A binder at this site has to cover exposed aromatic and aliphatic side chains while accommodating the acids and bases scattered around them. The surface is helical and belongs to the 5-oxoprolinase subunit PxpA from Flavobacteriales, and the binder is a 113-residue nanobody. All structures and binding effects here are computed, not observed.

Target sequence: MININCDLGEGLNNEHIIMPLINSCNIACGGHAGDSKSMIECVEISIKNKVLIGAHPSYPDKENFGRKKIDISRSELYFSLLDQIERLKSIAEFYGTKLHHIKAHGALYNQMFTDRDLSEFYLDTIKSFQEECYIYIPYNSEIEKSALEKGFRIMYEAFGDRVYNDNLSLVSRDNKDALINTSKLVIDQISNIIDSKKIKSINGVYQSIKADTICIHSDTDNVIEILKEINKVFKNIK

Starting nanobody: DVQLQASGGGSVQAGGSLRLSCVASQNIPRIKLMGWYRQVPGSQRERVALIFDEDLVYAGSVEGRFTISRDNAKNSIYLQMNNLKPEDSAVYYCRANYGGSYWGQGTQVTVSS

This is the structural model for those sequences.
């Protein structure tokens, strides 16, 4: 059984269809998408489907969906991230459950792959959740190094629907070859990660990888078919 | 612990109005999330309206007809229900979170055709 995660609460209105097919979710917290209503609805649906609940904080930039670096002070980012996570945590507690994890979104996530200063800042910002939550982060990243030094509980994340660079960063979404959107290719990549602990890069290079959770983006073409096939092939039972 | 006392239910004809009240035993401004649920026999309780900090969140079936509010001086929240329909008939429960999730006793609302 593998942990499949999806980003939800992002305005696609497919949460009812996705939730039965996944094991954990990353709920948009108002930074790049979402609001109090969407967060409440996502938590309700998560509990109904026994899906682990995670906060999905971001740069506060709905215009670019949190996918671009923005000019923001560290102080402003600090309060934004805490507010985003605390609001979702409060909703989870209202329903008698807890946050399971925190996973950054978009440019914030991707920048921390190589940016040690940002990674240190992000981890210091979320330190108050350290004892309660896992963090979903990529293997072989600057944030990994900082998280281990600071004693965070890590679940390594890999992507079934994205193409990798040689250094295990994700190929930019600006590249038309960045996405994997057929069930066969997604399943082949997941099988390599899980069974062989390997990932094949865009240049054909095999690299070792660690993964405790596999992300499939809810906006990936054919996402419902892909998720159904993943559950069939890997015999996932909730 | 928070104790919640709900009142204001009753019978009304379709198109009428009712106002539900819920008095809390704890300081309401410190309660971050609170509001109203309802239940028809044989169904799960469904969310009607919530206050989350300063945000008001309504179920789609009641938006525009129901208004949730609070009065901090009286430690109370209210549900003003206008243009009532037979499908609004249910037992209404207030709910709050304050170090745990707490429910009030229900109050029956019956809307006749």
């Amino acid at each position: 059984m593998i942990n499949i995660n999806c980003d939800l609460g992002e305005g696609l209105n497919n949460e009812h269809i996705i939730m039965p097919l996944i094991n954990s979710c990353n709920i948009a917290c108002g930074g790049h998408a979402g609001d109090s209503k969407s967060m409440i609805e996502c938590v309700e649906i998560s509990i109904k489907n026994k899906v682990l609940i995670g906060a999905h904080p971001s740069y506060p930039d709905k215009e670019n969906f949190g996918r671009k670096k923005i000019d923001i002070s560290r102080s402003e980012l600090y309060f934004s991230l805490l507010d985003q996570i605390e609001r979702l945590k409060s909703i989870a507690e209202f329903y008698g459950t807890k946050l399971h994890h925190i996973k950054a979104h978009g440019a914030l996530y991707n920048q921390m792959f190589t940016d040690r200063d940002l990674s240190e800042f992000y981890l210091d910002t979320i330190k108050s959740f350290q004892e309660e939550c896992y963090i979903y982060i990529p293997y072989n990243s600057e944030i990994e190094k900082s998280a281990l030094e600071k004693g965070f509980r890590i679940m390594y994340e890999a992507f079934g629907d994205r193409v990798y660079n040689d250094n295990l960063s994700l190929v930019s979404r600006d590249n038309k070859d960045a996405l994997i959107n057929t069930s066969k290719l997604v399943i082949d990549q997941i099988s390599n990660i899980i069974d062989s602990k390997k990932i094949k890069s865009i240049n054909g290079v095999y690299q070792s990888i660690k993964a405790d959770t596999i992300c499939i983006h809810s906006d990936t073409d054919n996402v419902i078919e892909i998720l159904k096939e993943i559950n069939k092939v890997f015999k996932n039972i909730k | 612990d928070v104790q919640l006392q709900a009142s204001g239910g009753g019978s009304v004809q379709a198109g009428g109005s009712l106002r539900l009240s819920c008095v809390a035993s704890q300081n309401i401004p410190r309660i971050k999330l609170m509001g109203w649920y309802r239940q028809v026999p044989g169904s799960q309780r469904e969310r009607v309206a919530l206050i989350f900090d300063e945000d008001l969140v309504y179920a789609g079936s009641v938006e525009g007809r129901f208004t949730i509010s609070r009065d901090n001086a009286k430690n109370s929240i209210y549900l003003q229900m206008n243009n009532l329909k037979p499908e609004d008939s249910a037992v209404y429960y207030c709910r709050a979170n304050y170090g745990g999730s707490y429910w009030g006793q229900g109050t029956q609302v019956t809307v006749s055709s």

Numbering runs sequentially along each chain and follows no antibody scheme.

In the starting model, the target's Phe94 is surrounded by the binder's Leu33 (CDR1), Tyr37 (framework), Leu50 (CDR2), and Arg95 and Asn97 (CDR3). Binder Phe52 lies across target Ser36, Arg87, Ser90 and Ile91. Binder Asp53 and Asp55 form salt bridges with target Arg87, and binder Arg47 forms one with target Glu44. Each mutant is made from the current lead, initially this design, and compared with it. Swaps always refer to the binder.

Here's the takeaway for K32R/L33V: predicted binding deteriorates sharply. In CDR1, Lys32 rests against target Ser90, whereas arginine hydrogen-bonds to it and lies against target Arg87. The shorter Val33 keeps target Phe94 and picks up Ser90, but gives up Ile91. Binder Asp53 also loses its salt bridge to Arg87. Either loss could matter, and this mutant cannot apportion the blame between the swaps.

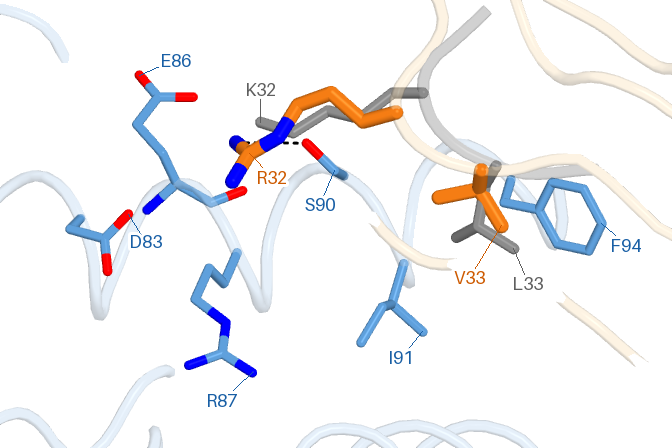
K32R/L33V beside target Arg87, Ser90, Ile91 and Phe94, with old side chains in gray, new ones in orange and target residues in blue. The close-ups each come from a single predicted structure, whose polar contacts are dashed; the text counts only contacts that most of the models share.

I31V/L33I on the binder: predicted binding is up against the current lead. CDR1 position 31 has no lasting contact with the target as either residue. Ile33 retains leucine's contacts with target Ile91 and Phe94 and adds Ser90. Branching closer to the backbone may fit this stretch of helix well, although an indirect effect of Val31 on the loop is also possible. Both swaps are carried forward.

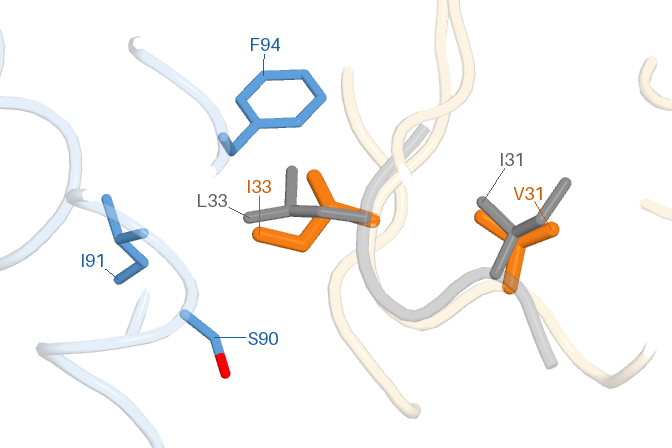
I31V/L33I with target Ser90, Ile91 and Phe94.

The computed binding outlook for N97L is strongly negative. Asn97 in CDR3 sits against target Phe94, while the leucine touches Ser90 instead. A nonpolar side chain might seem a natural partner for an aromatic ring, but this one loses the ring, which may explain the drop.

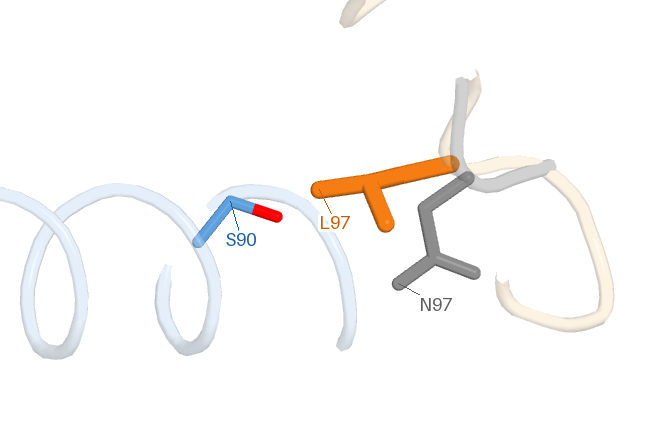
N97L near target Ser90, with the old binder laid onto the new pose.

Set against the current lead, K32R/I33V is predicted to underperform badly. Arg32 keeps the contact with target Ser90 and gains a salt bridge to Asp83, though it also presses against the like-charged Arg87. Val33 holds Ser90 and Phe94 but again falls short of Ile91, and binder Phe52 slips off Ser90. The new salt bridge apparently cannot make up for the looser packing.

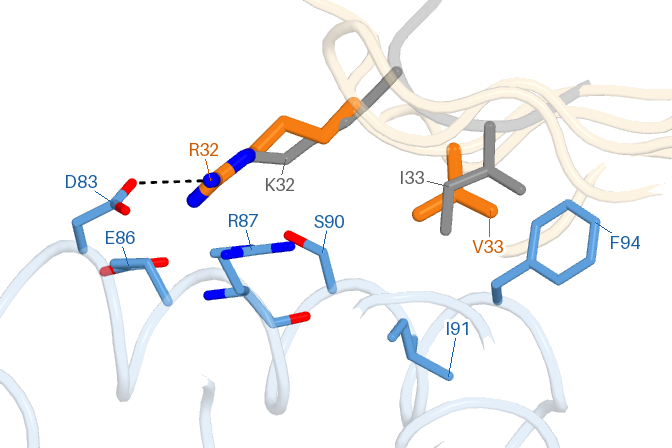
K32R/I33V among target Asp83, Arg87, Ser90, Ile91 and Phe94.

The takeaway for L50K is that modelled binding deteriorates steeply. Leu50 in CDR2 spans target Ile40 and Phe94. The mutant cannot be placed reliably on the target, so its contacts are unknown. A plausible cause is the cost of stripping water from a charged amine between hydrophobic side chains.

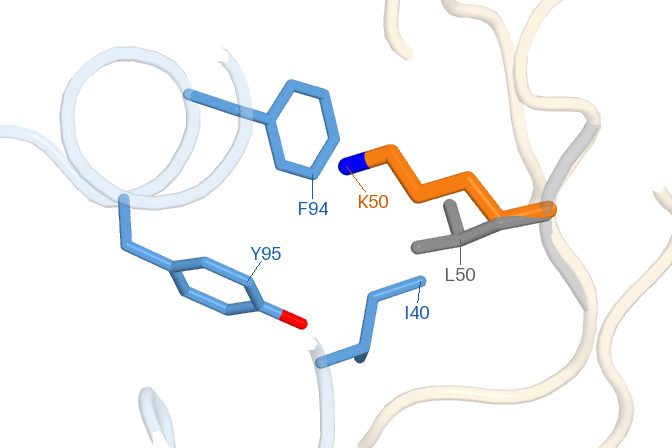
L50K near target Ile40, Phe94 and Tyr95, with the mutant laid onto the earlier design's pose.

With I33V/N97L on the binder, predicted binding is far down on the current lead. Ile33 covers target Ser90, Ile91 and Phe94 in the lead, and Asn97 adjoins Phe94. No dependable binding geometry emerges for the mutant. Both swaps have already appeared in poor mutants, and together they may disturb too much of the rim around Phe94.

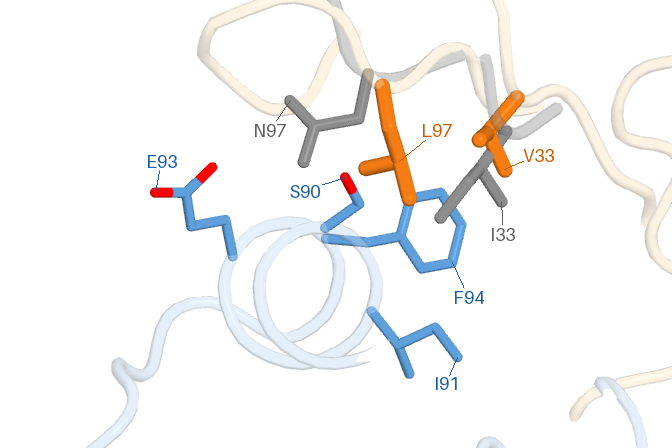
I33V/N97L near target Ser90, Ile91, Glu93 and Phe94, with the mutant laid onto the earlier design's pose.

For G100R, the computed binding outlook is neutral. Neither glycine nor arginine at this CDR3 position engages the target consistently, which probably explains why so large a change in size and charge is tolerated. Binder Lys32 gains a hydrogen bond to target Ser90 without any clear benefit. The lead keeps Gly100.

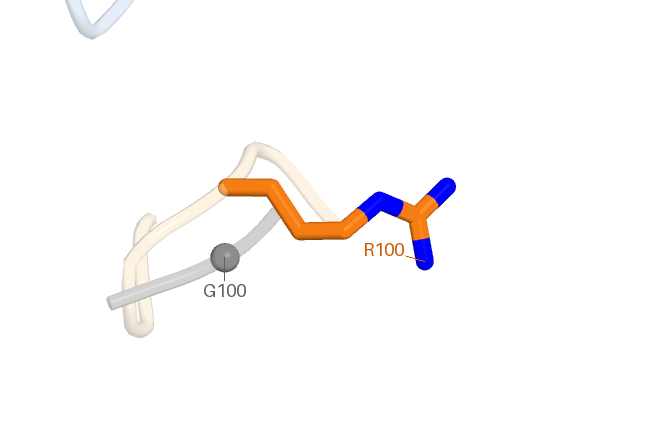
G100R, with no target residue close enough to be drawn.

In predicted standing, K32R/N97L roughly matches the current lead. Arg32 adds a hydrogen bond to its contact with target Ser90 and lies against the positive Arg87. This time Leu97 keeps target Phe94 and extends to Ser90 and Glu93. Binder Ser101 gains a hydrogen bond to the Phe94 backbone, while Phe52 loses Ser90. Since N97L alone does so poorly, Arg32 seems to offset its cost, perhaps by letting the leucine seat differently. The lead is unchanged.

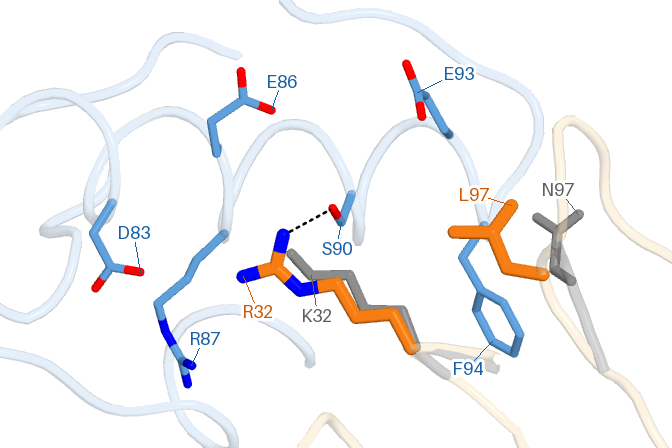
K32R/N97L with target Arg87, Ser90, Glu93 and Phe94.

Here's the takeaway for L50W/F52L: binding is expected to deteriorate greatly. In the lead, these CDR2 residues cover the patch formed by target Ile40, Ile91 and Phe94, with Phe52 also reaching Ser36, Arg87 and Ser90. The mutant's position on the target is uncertain. Tryptophan may crowd one spot while leucine underfills the other, suggesting that hydrophobicity without the matching shape is not enough.

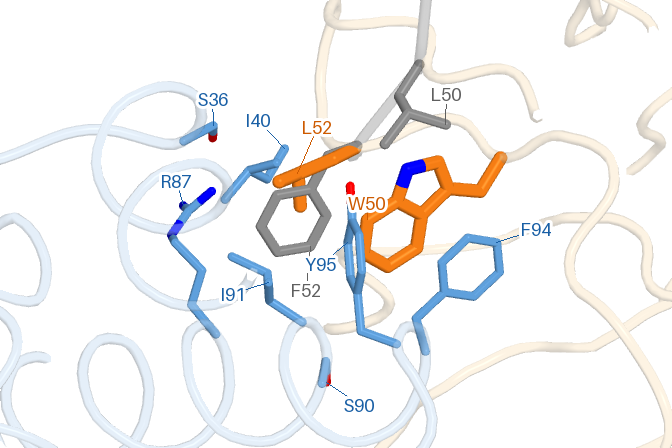
L50W/F52L with target Ser36, Ile40, Arg87, Ile91 and Phe94.

K32L/N97W on the binder: modelled binding is sharply down against the current lead. The swaps replace polar residues next to target Ser90 and Phe94, respectively, with hydrophobic ones. No trustworthy complex results. The indole could be too bulky, or leucine could be ill suited to the polar edge near Ser90, but the effects cannot be separated.

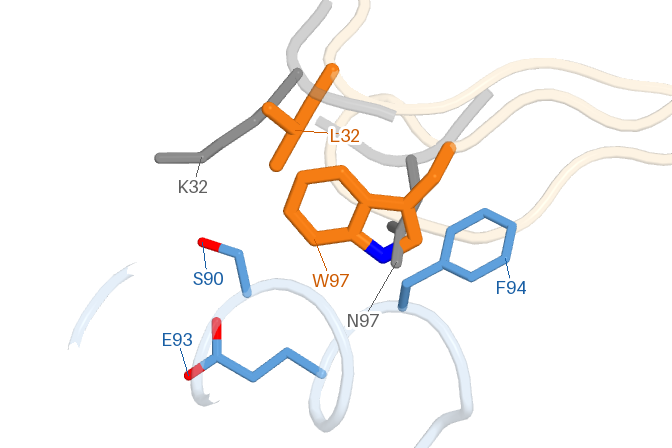
K32L/N97W near target Ser90, Glu93 and Phe94.

The predicted binding outlook for L50M/D53T is markedly negative. Met50 preserves leucine's contacts with target Ile40 and Phe94. Also in CDR2, Thr53 offers target Arg87 only a neutral hydrogen bond where aspartate forms a salt bridge, and binder Phe52 loses touch with Ser90. The missing charge is the more obvious suspect, though the flexible methionine may contribute.

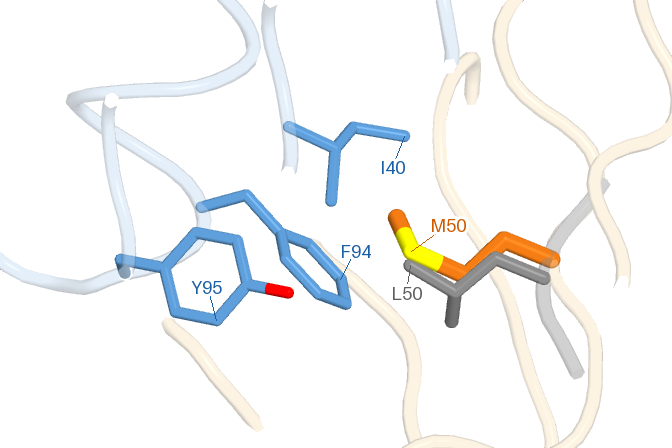
The L50M swap with target Ile40, Phe94 and Tyr95.

Compared with the current lead, K32R is predicted to outperform it. Where lysine simply rests on target Ser90, the guanidinium group hydrogen-bonds to it. That bond may help despite the nearby positive charge of target Arg87, which binder Asp53 and Asp55 could partly screen. K32R/I33V, made from the same lead, differs only at position 33, so its large predicted loss points to valine. Arg32 joins the lead.

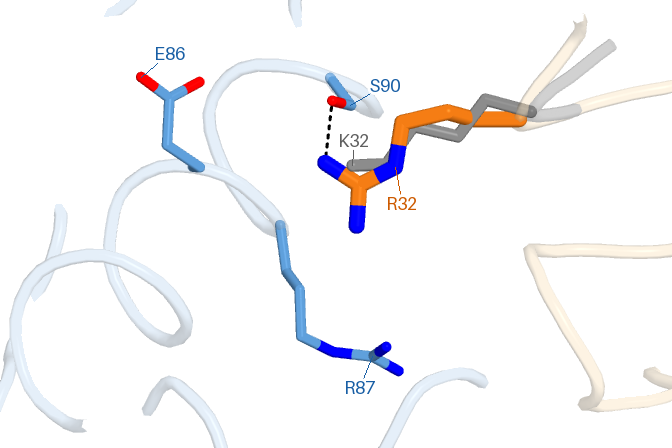
K32R beside target Glu86, Arg87 and Ser90.

The takeaway for R95K/N97L is that predicted binding improves. In CDR3, Lys95 does what arginine did, lying against target Phe94 and hydrogen-bonding to its backbone. Leu97 expands asparagine's contact with Phe94 to take in Ser90 and Glu93. Leu97 has given no gain in any mutant with Arg95, so the slimmer lysine may be making room for it. Lys95 is not tested alone, however, and the credit belongs to the pair. Both swaps are carried forward.

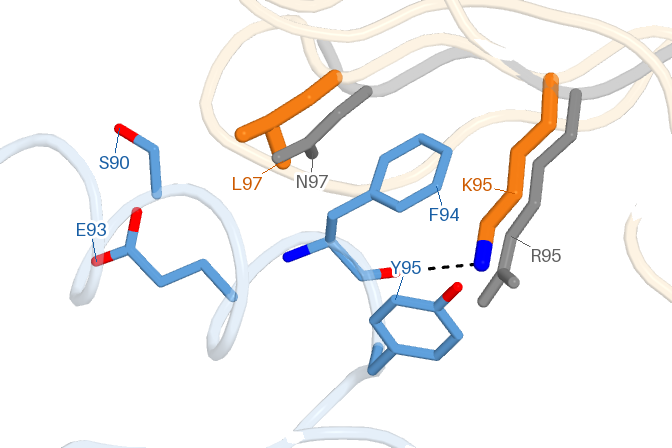
R95K/N97L with target Ser90, Glu93, Phe94 and Tyr95.

With F52D/K95R on the binder, computed binding is far below the current lead. Phe52 now covers target Ser36, Arg87 and Ile91, and Lys95 holds Phe94. The mutant has no reliable placement. Aspartate might in principle pair with Arg87, but it removes the ring that shields Ile91 and adds an acid beside binder Asp53 and Asp55. Restoring Arg95 also undoes part of the previous change, so both swaps may cost something.

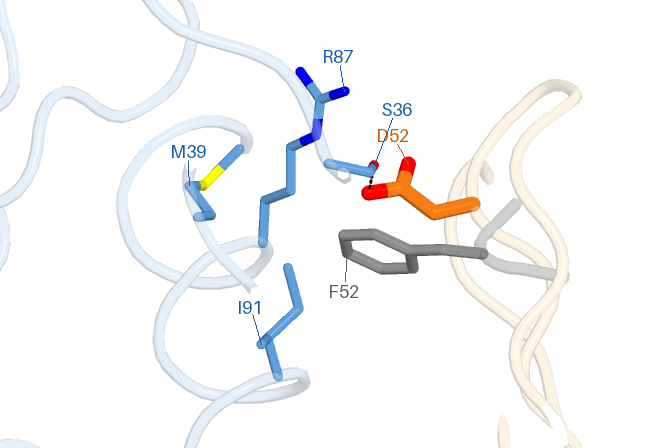
The F52D swap with target Ser36, Met39, Arg87 and Ile91.

For F52E/K95A, the predicted binding outlook is strongly negative. Glutamate reaches farther than aspartate but likewise offers no ring to target Ile91. Alanine can neither donate lysine's side-chain hydrogen bond nor cover as much of Phe94. Again the model settles on no credible arrangement, so these explanations rest on the lead's contacts, and neither swap is isolated.

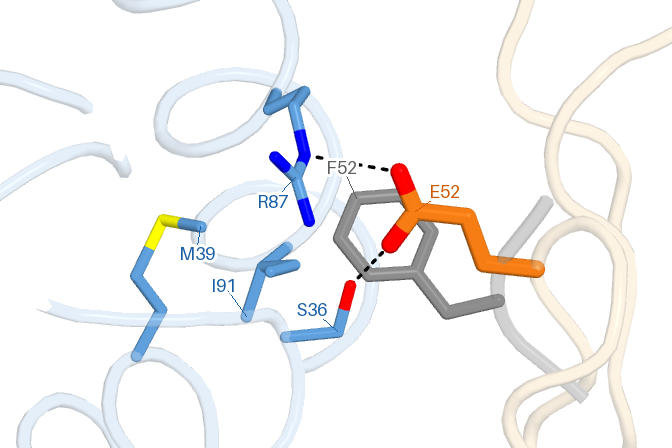
The F52E swap with target Ser36, Met39, Arg87 and Ile91.

Set against the current lead, I33L is predicted to do about as well. Leucine lets go of target Ser90 but keeps Ile91 and Phe94. Reaching Ile91, which valine fails to do, therefore seems to matter more than touching Ser90. This also cautions against crediting the earlier I31V/L33I gain to isoleucine alone. The lead keeps Ile33.

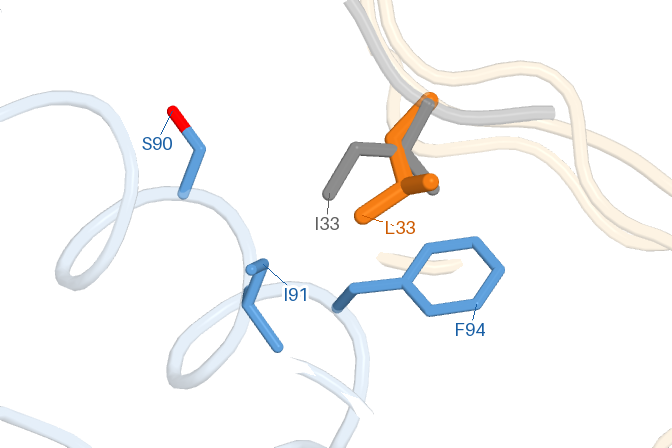
I33L with target Ser90, Ile91 and Phe94.

Here's the takeaway for R32Q: predicted binding deteriorates. In the current lead, Arg32 sits near target Arg87 and no longer shows its hydrogen bond to Ser90. Glutamine removes the like-charge pairing and makes that bond, yet fares worse. The contacts do not explain this, and they suggest that the Ser90 bond is not the whole reason for arginine's advantage. Arg32 stays.

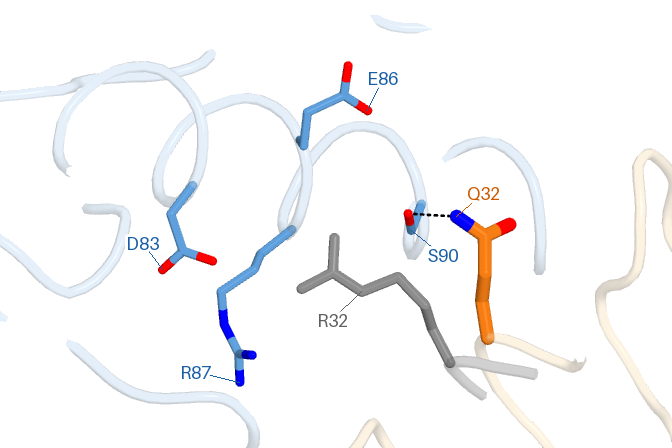
R32Q among target Asp83, Glu86, Arg87 and Ser90.

The best design overall carries I31V/K32R/L33I/R95K/N97L. It is predicted to bind far better than the starting nanobody, and its interface is modelled with confidence.

Final nanobody: DVQLQASGGGSVQAGGSLRLSCVASQNIPRVRIMGWYRQVPGSQRERVALIFDEDLVYAGSVEGRFTISRDNAKNSIYLQMNNLKPEDSAVYYCKALYGGSYWGQGTQVTVSS

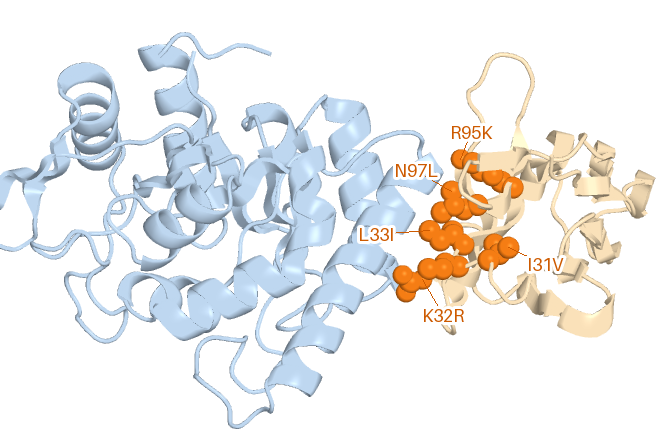
The whole final complex, with the target in pale blue, the binder in pale orange and side chains that differ from the start as orange spheres.

The predictions favor a closely fitted hydrophobic cover over target Ile40, Ile91 and Phe94. On the binder, that means isoleucine or leucine at 33, long enough to reach Ile91, along with leucine at 50 and an aromatic ring at 52. In CDR3 they favor Lys95 and Leu97 together, with Lys95 and Ser101 hydrogen-bonding to the Phe94 backbone. At the polar edge, arginine does better at 32 than lysine or glutamine, and the acids at 53 and 55 pair with target Arg87. Binder Tyr37, Arg47 and Val57 complete the interface at target Tyr95, Glu44 and Ile40, respectively, though none is varied here. Positions 31 and 100 make no lasting contact.

The predictions argue against valine at 33, lysine at 50, and Leu97 introduced on its own. Acids or leucine at 52, tryptophan at 50 or 97, leucine at 32, methionine at 50, alanine at 95 and removal of the charge at 53 also appear only in poor mutants, but always alongside another swap, so those warnings are less certain.